Side-chain replacements in a minibinder against a bacterial STAS domain-containing protein

The target was a bacterial STAS domain-containing protein, or possibly one domain of it.

Target sequence: MSEEFSLTHQVDDTVLIIRTNGYLNDLGAEQVDEICSEHLEKSINKIVINLEQSPLINSIGISILIGVIEAIEESEGALAFTNLTPTNRKTFEMMGLLQFAQPFDKEEEAVAKFKG

Starting binder sequence: MTERERLLWIVAKAILDTYKAGRVKKKKALKLVRRLIRLVKKSNIPKDEREFLLSFLYDFEEEILEKPPQ

Folding the sequences together gives this model.
């Protein structure tokens, strides 16, 4: 049985860009957490998470993303979520995540903000 | 119950259920619930709502501390 989650990542100048594909459950969110942790250790603390291809996120995944938010905040960095579905944006807003991570409609907007 | 309270309750309940099912160990379950607690403490939330949120989140934390998984 194949697991249909994947991610790619790149560093553009000093900004880490993560693009997920598939169900952002505990397994998917742990992979995001691992990549973030690795880059925070290298002092890369401006992170953009593009969720365009991850419209489904479960409760455990959200809890893990809260941990990612905390780690970035502790490094005095910045976190952006891009391409949130209307449902996911409302959920993140109501739970309070968007007080600590900035939403952008498009990835390039977040990258430009963090570079500038 | 506000929408924020319901959403946080659902997430905390999912953590507890996953722990009780043996799919996550106690240390991890506590870590996840404590993240919710810290989020609520840091969020700009009316005092009464914050107190209600924390009351049930602490109850979930205590249940994980005191009860073994299934």

All structures and outcomes described here were predicted computationally, and none was tested by experiment.

(1) The starting design served as the current lead. R38E reversed the charge of Arg38 in binder helix 2, which formed a salt bridge with target Glu70. With glutamate swapped in, the design ended up a much weaker predicted binder. Glu38 hardly reached Glu70, which paired with binder Arg35 instead. Trading an attractive ion pair for two neighboring negative charges probably caused the loss.

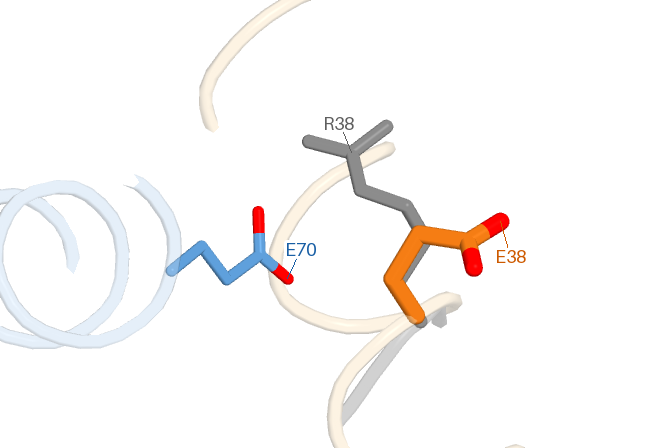
R38E beside target Glu70, with the old side chain in gray, the new one in orange and the target residue in blue. Throughout, dashed lines are the polar contacts of just the one model drawn; the discussion ignores those that don't recur across predictions.

(2) I15L replaced Ile15 in binder helix 1, which rested against target Ile60. The change was computed to be a large loss for binding. No reliable bound arrangement emerged, so the contacts of Leu15 could not be assessed. Because the two side chains differ in branching but not in size, shape may have mattered here.

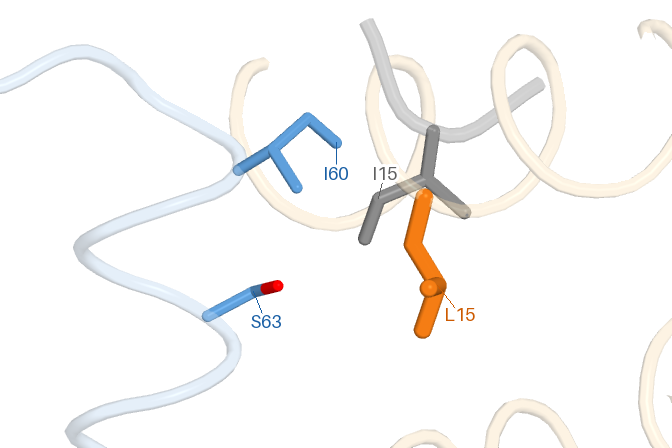
I15L with target Ile60 and Ser63.

(3) S43I changed Ser43, in the loop after binder helix 2, which only grazed target Gly96, Gln99 and Phe100. This replacement improved predicted binding and was carried forward. Ile43 packed against all three residues, suggesting that a larger, nonpolar side chain covered a surface that the small, polar serine had left open.

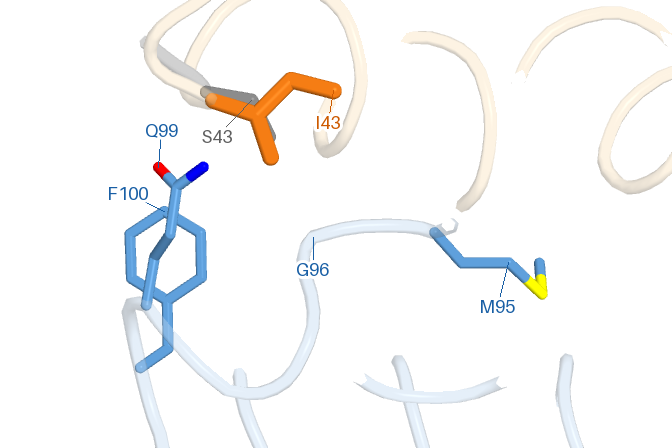
S43I with target Met95, Gly96, Gln99 and Phe100.

(4) R4E altered Arg4 in binder helix 1, which lay against target Met94 and hydrogen-bonded to its backbone. The swap left the binder far weaker than the current lead in the prediction. Glu4 kept the packing but lost the hydrogen bond. Arginine can donate such a bond to a backbone carbonyl, whereas a carboxylate cannot, which probably contributed to the decline.

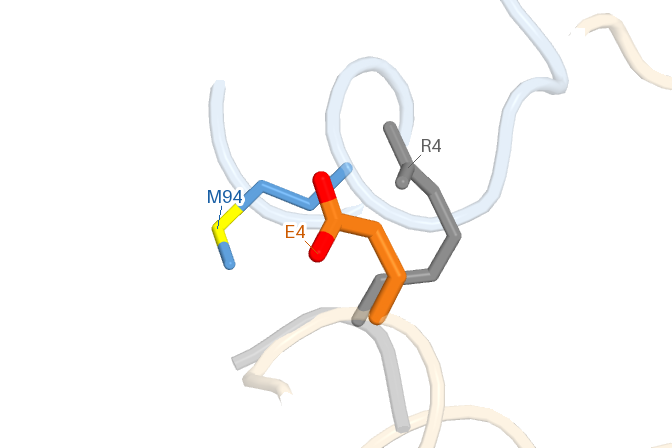
R4E with target Met94.

(5) K42F replaced Lys42 in binder helix 2, which formed a salt bridge with target Glu73 and leaned on target Phe100. As modelled, this was a loss for binding. Phe42 could form no salt bridge and made only marginal contact with Phe100. Lysine apparently suited both neighbors, offering a charged tip to the acid and a hydrocarbon stem to the ring.

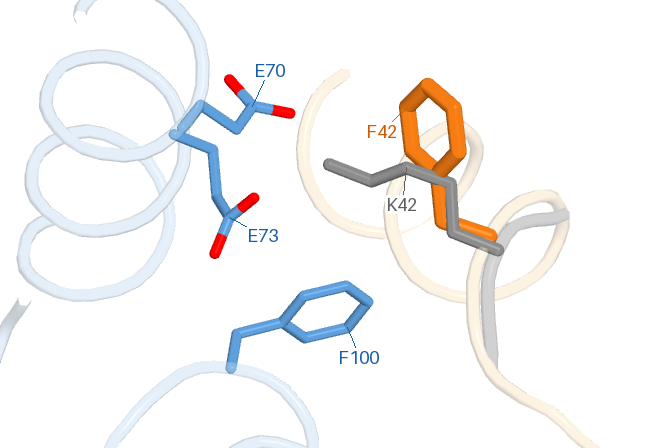
K42F with target Glu70, Glu73 and Phe100.

(6) L8F enlarged Leu8 in binder helix 1, which contacted target Met95. The replacement strengthened computed binding and joined S43I in the current lead. Phe8 kept the same partner, and binder Leu32 gained a contact with target Ile60. Aromatic rings often pack favorably against methionine, which may explain the benefit, although the contacts alone did not establish this.

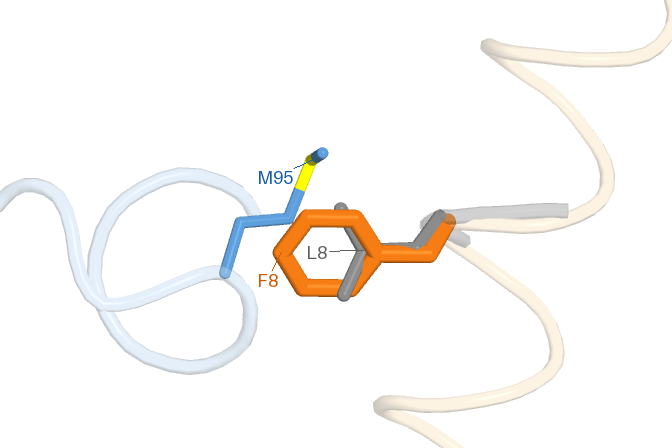
L8F with target Met95.

(7) V11L lengthened Val11 in binder helix 1, which sat against target Ser59 and Met95. With leucine in its place, the design ended up a weaker predicted binder. Leu11 kept both partners and also reached target Ile62, while binder Leu39 picked up target Leu97. The added contacts did not explain the loss; the larger side chain may have fitted a confined site less comfortably.

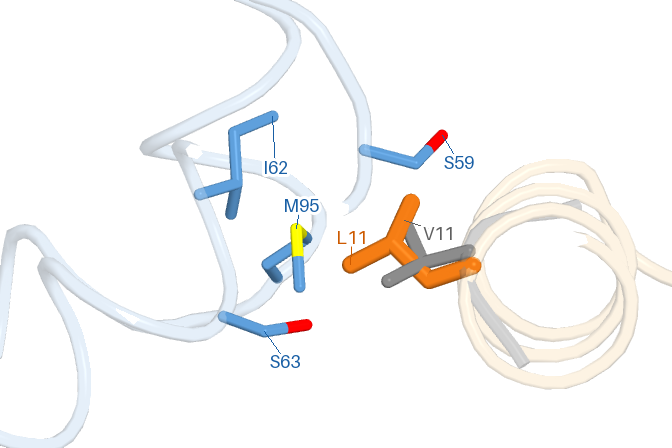
V11L with target Ser59, Ile62, Ser63 and Met95.

(8) F52R placed a charge in binder helix 3, where Phe52 had no persistent contact with the target. By prediction, this was a non-event for binding, and the current lead was retained. Arg52 also found no stable partner, consistent with a position outside the interface.

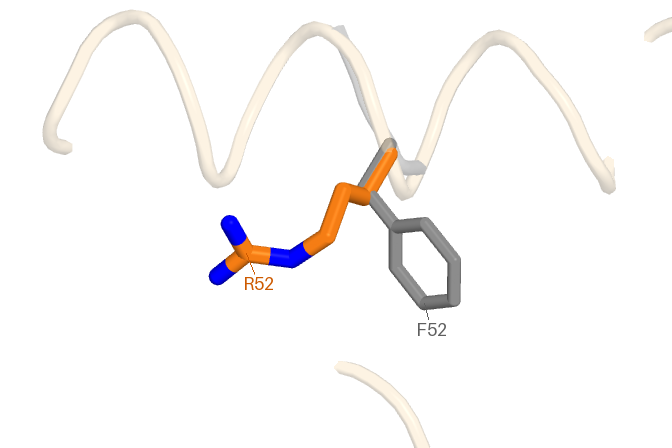
F52R, with no target residue near enough to be drawn.

(9) I15L was made again, now in the lead carrying S43I and L8F, where binder Ile15 still contacted target Ile60. The replacement worsened modelled binding. Leu15 still met Ile60, but binder Leu7 lost target Met95, and binder Leu32 lost its contact with Ile60 and its backbone hydrogen bond with target Ser63. Together with variant 2, this suggested that the β-branched shape of isoleucine seated the helix better.

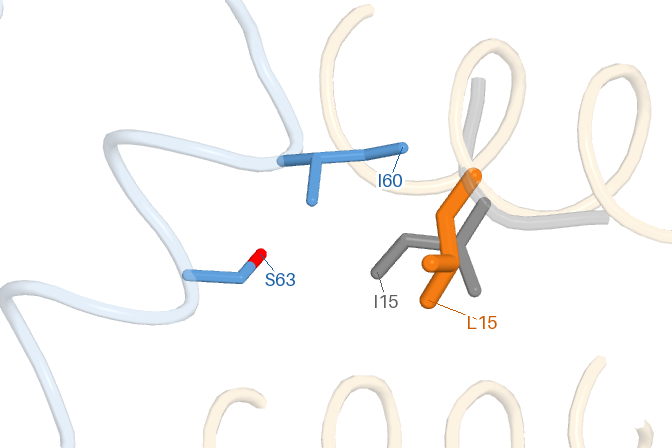
I15L in the design carrying S43I and L8F, with target Ile60 and Ser63.

(10) R35A shortened Arg35 in binder helix 2, which lay over target Gly67. After the swap, the design was predicted to bind much like the current lead, which stayed in place. Ala35 only brushed target Ile66 and Glu70. Binder Ile15 gained packing against target Ser63, as did binder Arg38 against Glu70. Binder Leu32 traded target Ile60 for Ile64 and lost its hydrogen bond with Ser63. These gains and losses may have roughly cancelled.

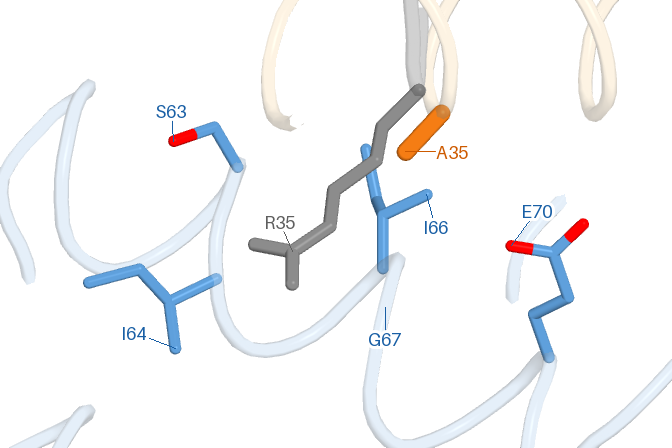
R35A with target Ser63, Ile64, Ile66, Gly67 and Glu70.

(11) I43V trimmed the binder loop residue Ile43, which covered target Gly96, Gln99 and Phe100. The change was computed to be about neutral for binding, and isoleucine was kept. Val43 retained packing only against Gly96. A branched, nonpolar group at that spot may therefore have supplied most of the advantage over serine.

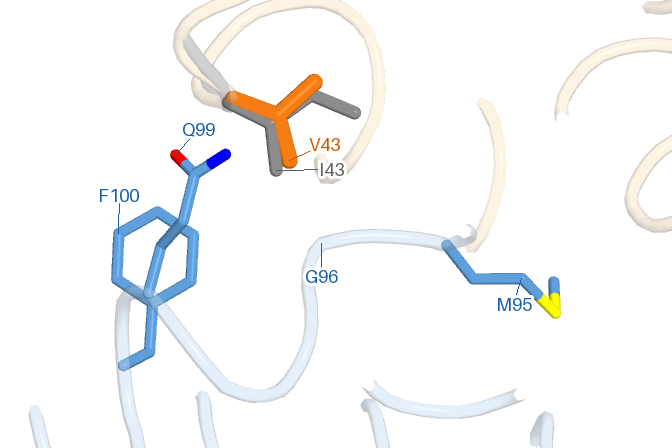
I43V with target Met95, Gly96, Gln99 and Phe100.

(12) T18V exchanged a hydroxyl for a methyl group at Thr18 in binder helix 1, which made glancing contact with target Ile60. The replacement left predicted binding essentially alone and was not adopted. Val18 remained just as peripheral, probably too distant for its greater hydrophobicity to count. Binder Leu32 lost Ile60 and its hydrogen bond with target Ser63 at no evident cost.

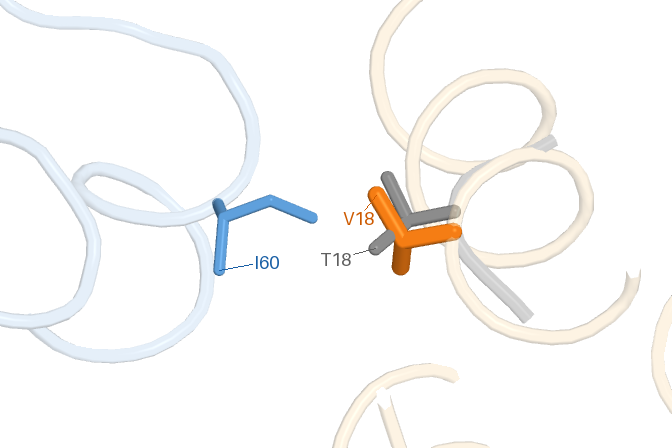
T18V with target Ile60.

(13) R35M put a long, uncharged side chain in place of binder Arg35, which still rested on target Gly67. With methionine swapped in, expected binding ended up level with that of the current lead, which was retained. Met35 preserved the Gly67 contact, binder Leu32 again shifted from target Ile60 to Ile64, and binder Arg38 and Leu39 gained packing against target Glu70 and Leu97, respectively. The positive charge at position 35 thus appeared dispensable.

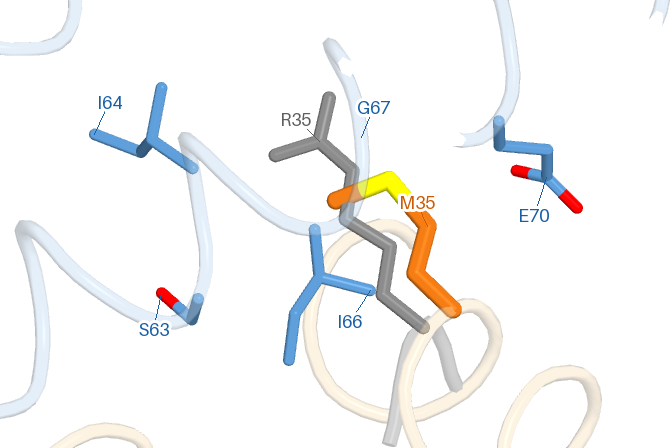
R35M with target Ser63, Ile64, Ile66, Gly67 and Glu70.

(14) R35G removed the side chain with which binder Arg35 contacted target Gly67. In the prediction this was a gain for binding, and it entered the current lead alongside S43I and L8F. Gly35 itself only skimmed target Ile66. Binder Ile15, Leu32 and Arg38 gained packing against target Ser63, Ile64 and Glu70, respectively, while Leu32 gave up target Ile60 and the hydrogen bond with Ser63. Glycine may have let the binder and target helices settle more closely, despite its usual cost to helix stability. However, alanine had produced the same surrounding changes without a benefit, so the contacts did not explain the difference.

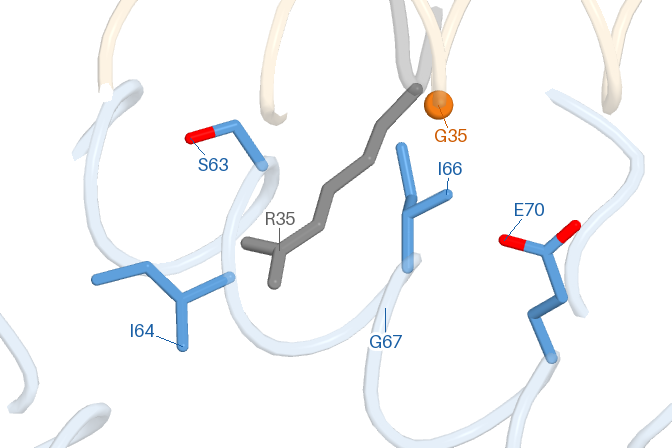
R35G with target Ser63, Ile64, Ile66, Gly67 and Glu70.

(15) F52R was repeated in the new lead, where Phe52 in binder helix 3 still lacked a steady target partner. The replacement made little difference to computed binding and was not kept. As in variant 8, Arg52 formed no lasting contact, presumably because the position lay too far from the target.

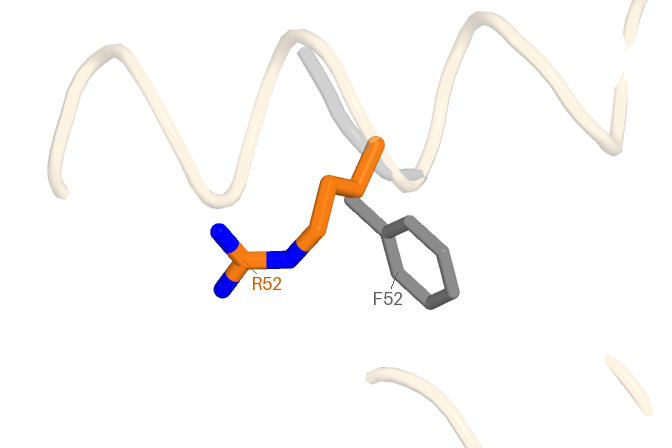
F52R in the design carrying R35G, with no target residue near enough to be drawn.

(16) V24M lengthened Val24, in the loop between binder helices 1 and 2, which did not consistently touch the target. The swap yielded a binder predicted to match the current lead, and it was not carried forward. Met24 did reach target Ile60, but a flexible side chain at the rim of the interface may have buried too little surface to matter.

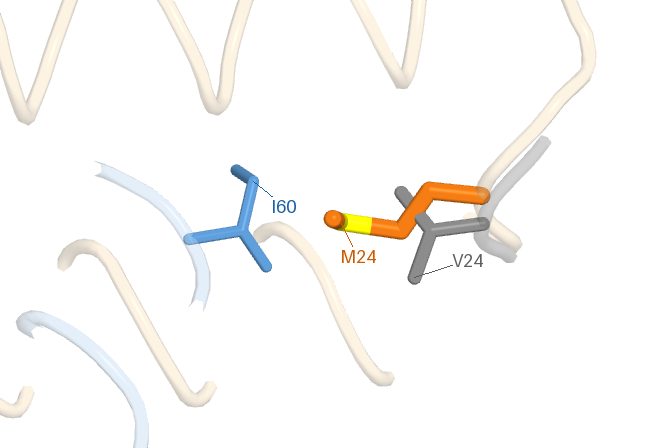
V24M with target Ile60.

(17) F56M replaced Phe56 in binder helix 3, which had no stable contact with the target. As modelled, the change was of little consequence for binding, and phenylalanine was retained. Met56 did not engage the target either, again suggesting that this helix played little direct part in recognition.

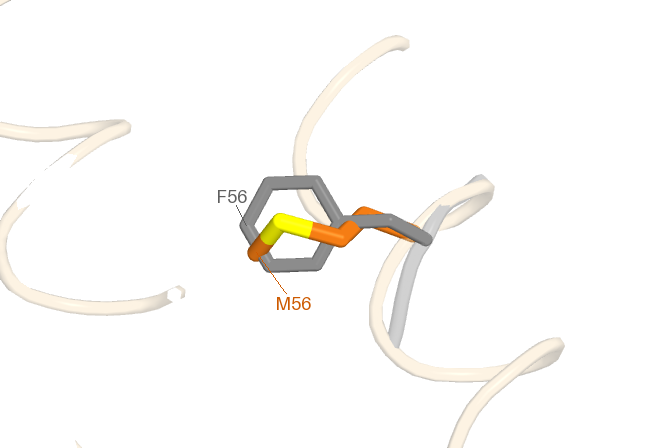
F56M, with no target residue near enough to be drawn.

(18) N44S shortened the binder loop residue Asn44, which made a backbone hydrogen bond with target Gln99. The replacement left predicted binding about the same, and the current lead stood. Ser44 kept the bond, probably because a main-chain interaction depended little on which small polar side chain was attached.

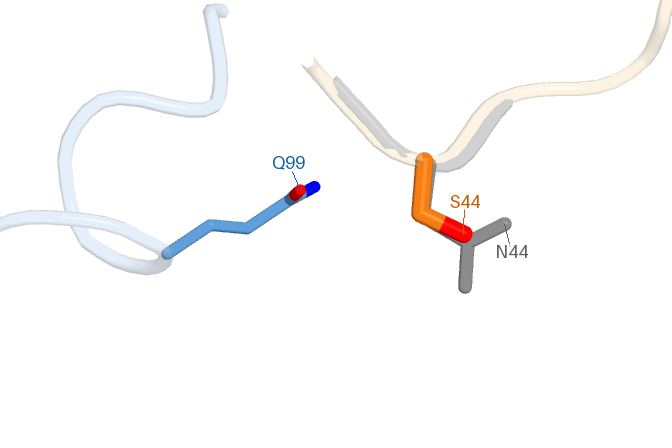
N44S with target Gln99.

The best design overall was variant 14, which carried L8F, R35G and S43I. It ranked far above the starting design in predicted binding, and its interface was modelled with confidence.

Final binder sequence: MTERERLFWIVAKAILDTYKAGRVKKKKALKLVRGLIRLVKKINIPKDEREFLLSFLYDFEEEILEKPPQ

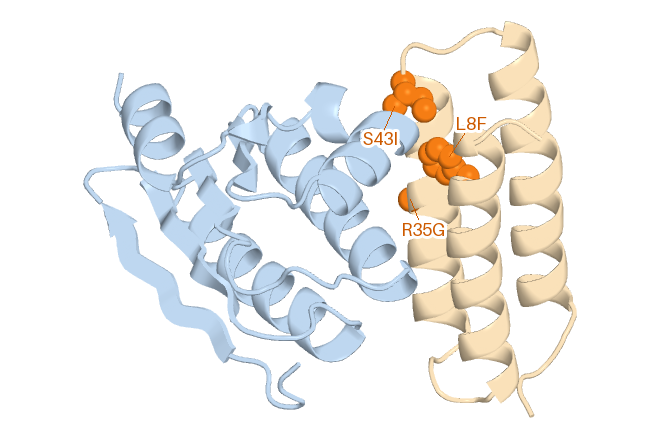
The whole final complex, with the target in pale blue, the binder in pale orange and the side chains that differ from the starting design as orange spheres.

Taken together, the predictions favored a binder that laid two helices and a loop over the target's nonpolar surface, with charged partners around it. In helix 1, binder Leu7, Phe8 and Val11 gathered around target Met95, while binder Arg4 packed against target Met94 and hydrogen-bonded to its backbone. An aromatic ring was preferred to leucine at position 8. The β-branched Val11 and Ile15, the latter against target Ile60 and Ser63, were also each preferred to leucine.

Along binder helix 2, the predictions favored positive side chains at positions 38 and 42, opposite target Glu70 and Glu73, and glycine at position 35, near target Ile66 and Gly67. In the following loop, they favored isoleucine or valine at position 43, against target Gly96. The final interface also included salt bridges from binder Glu3 and Lys28 to target Lys90 and Glu30, respectively, and packing by binder Leu32 (on target Ser63 and Ile64) and Leu39 (on target Ile66, Leu97 and Phe100). These positions, like Leu7, were not varied.

The changes to avoid, by prediction, were glutamate at binder positions 4 and 38, phenylalanine at 42, and leucine at 11 and 15. The replacements tried at positions 18, 24, 44, 52 and 56 mattered little, and an additional contact was not in itself a sign of stronger predicted binding.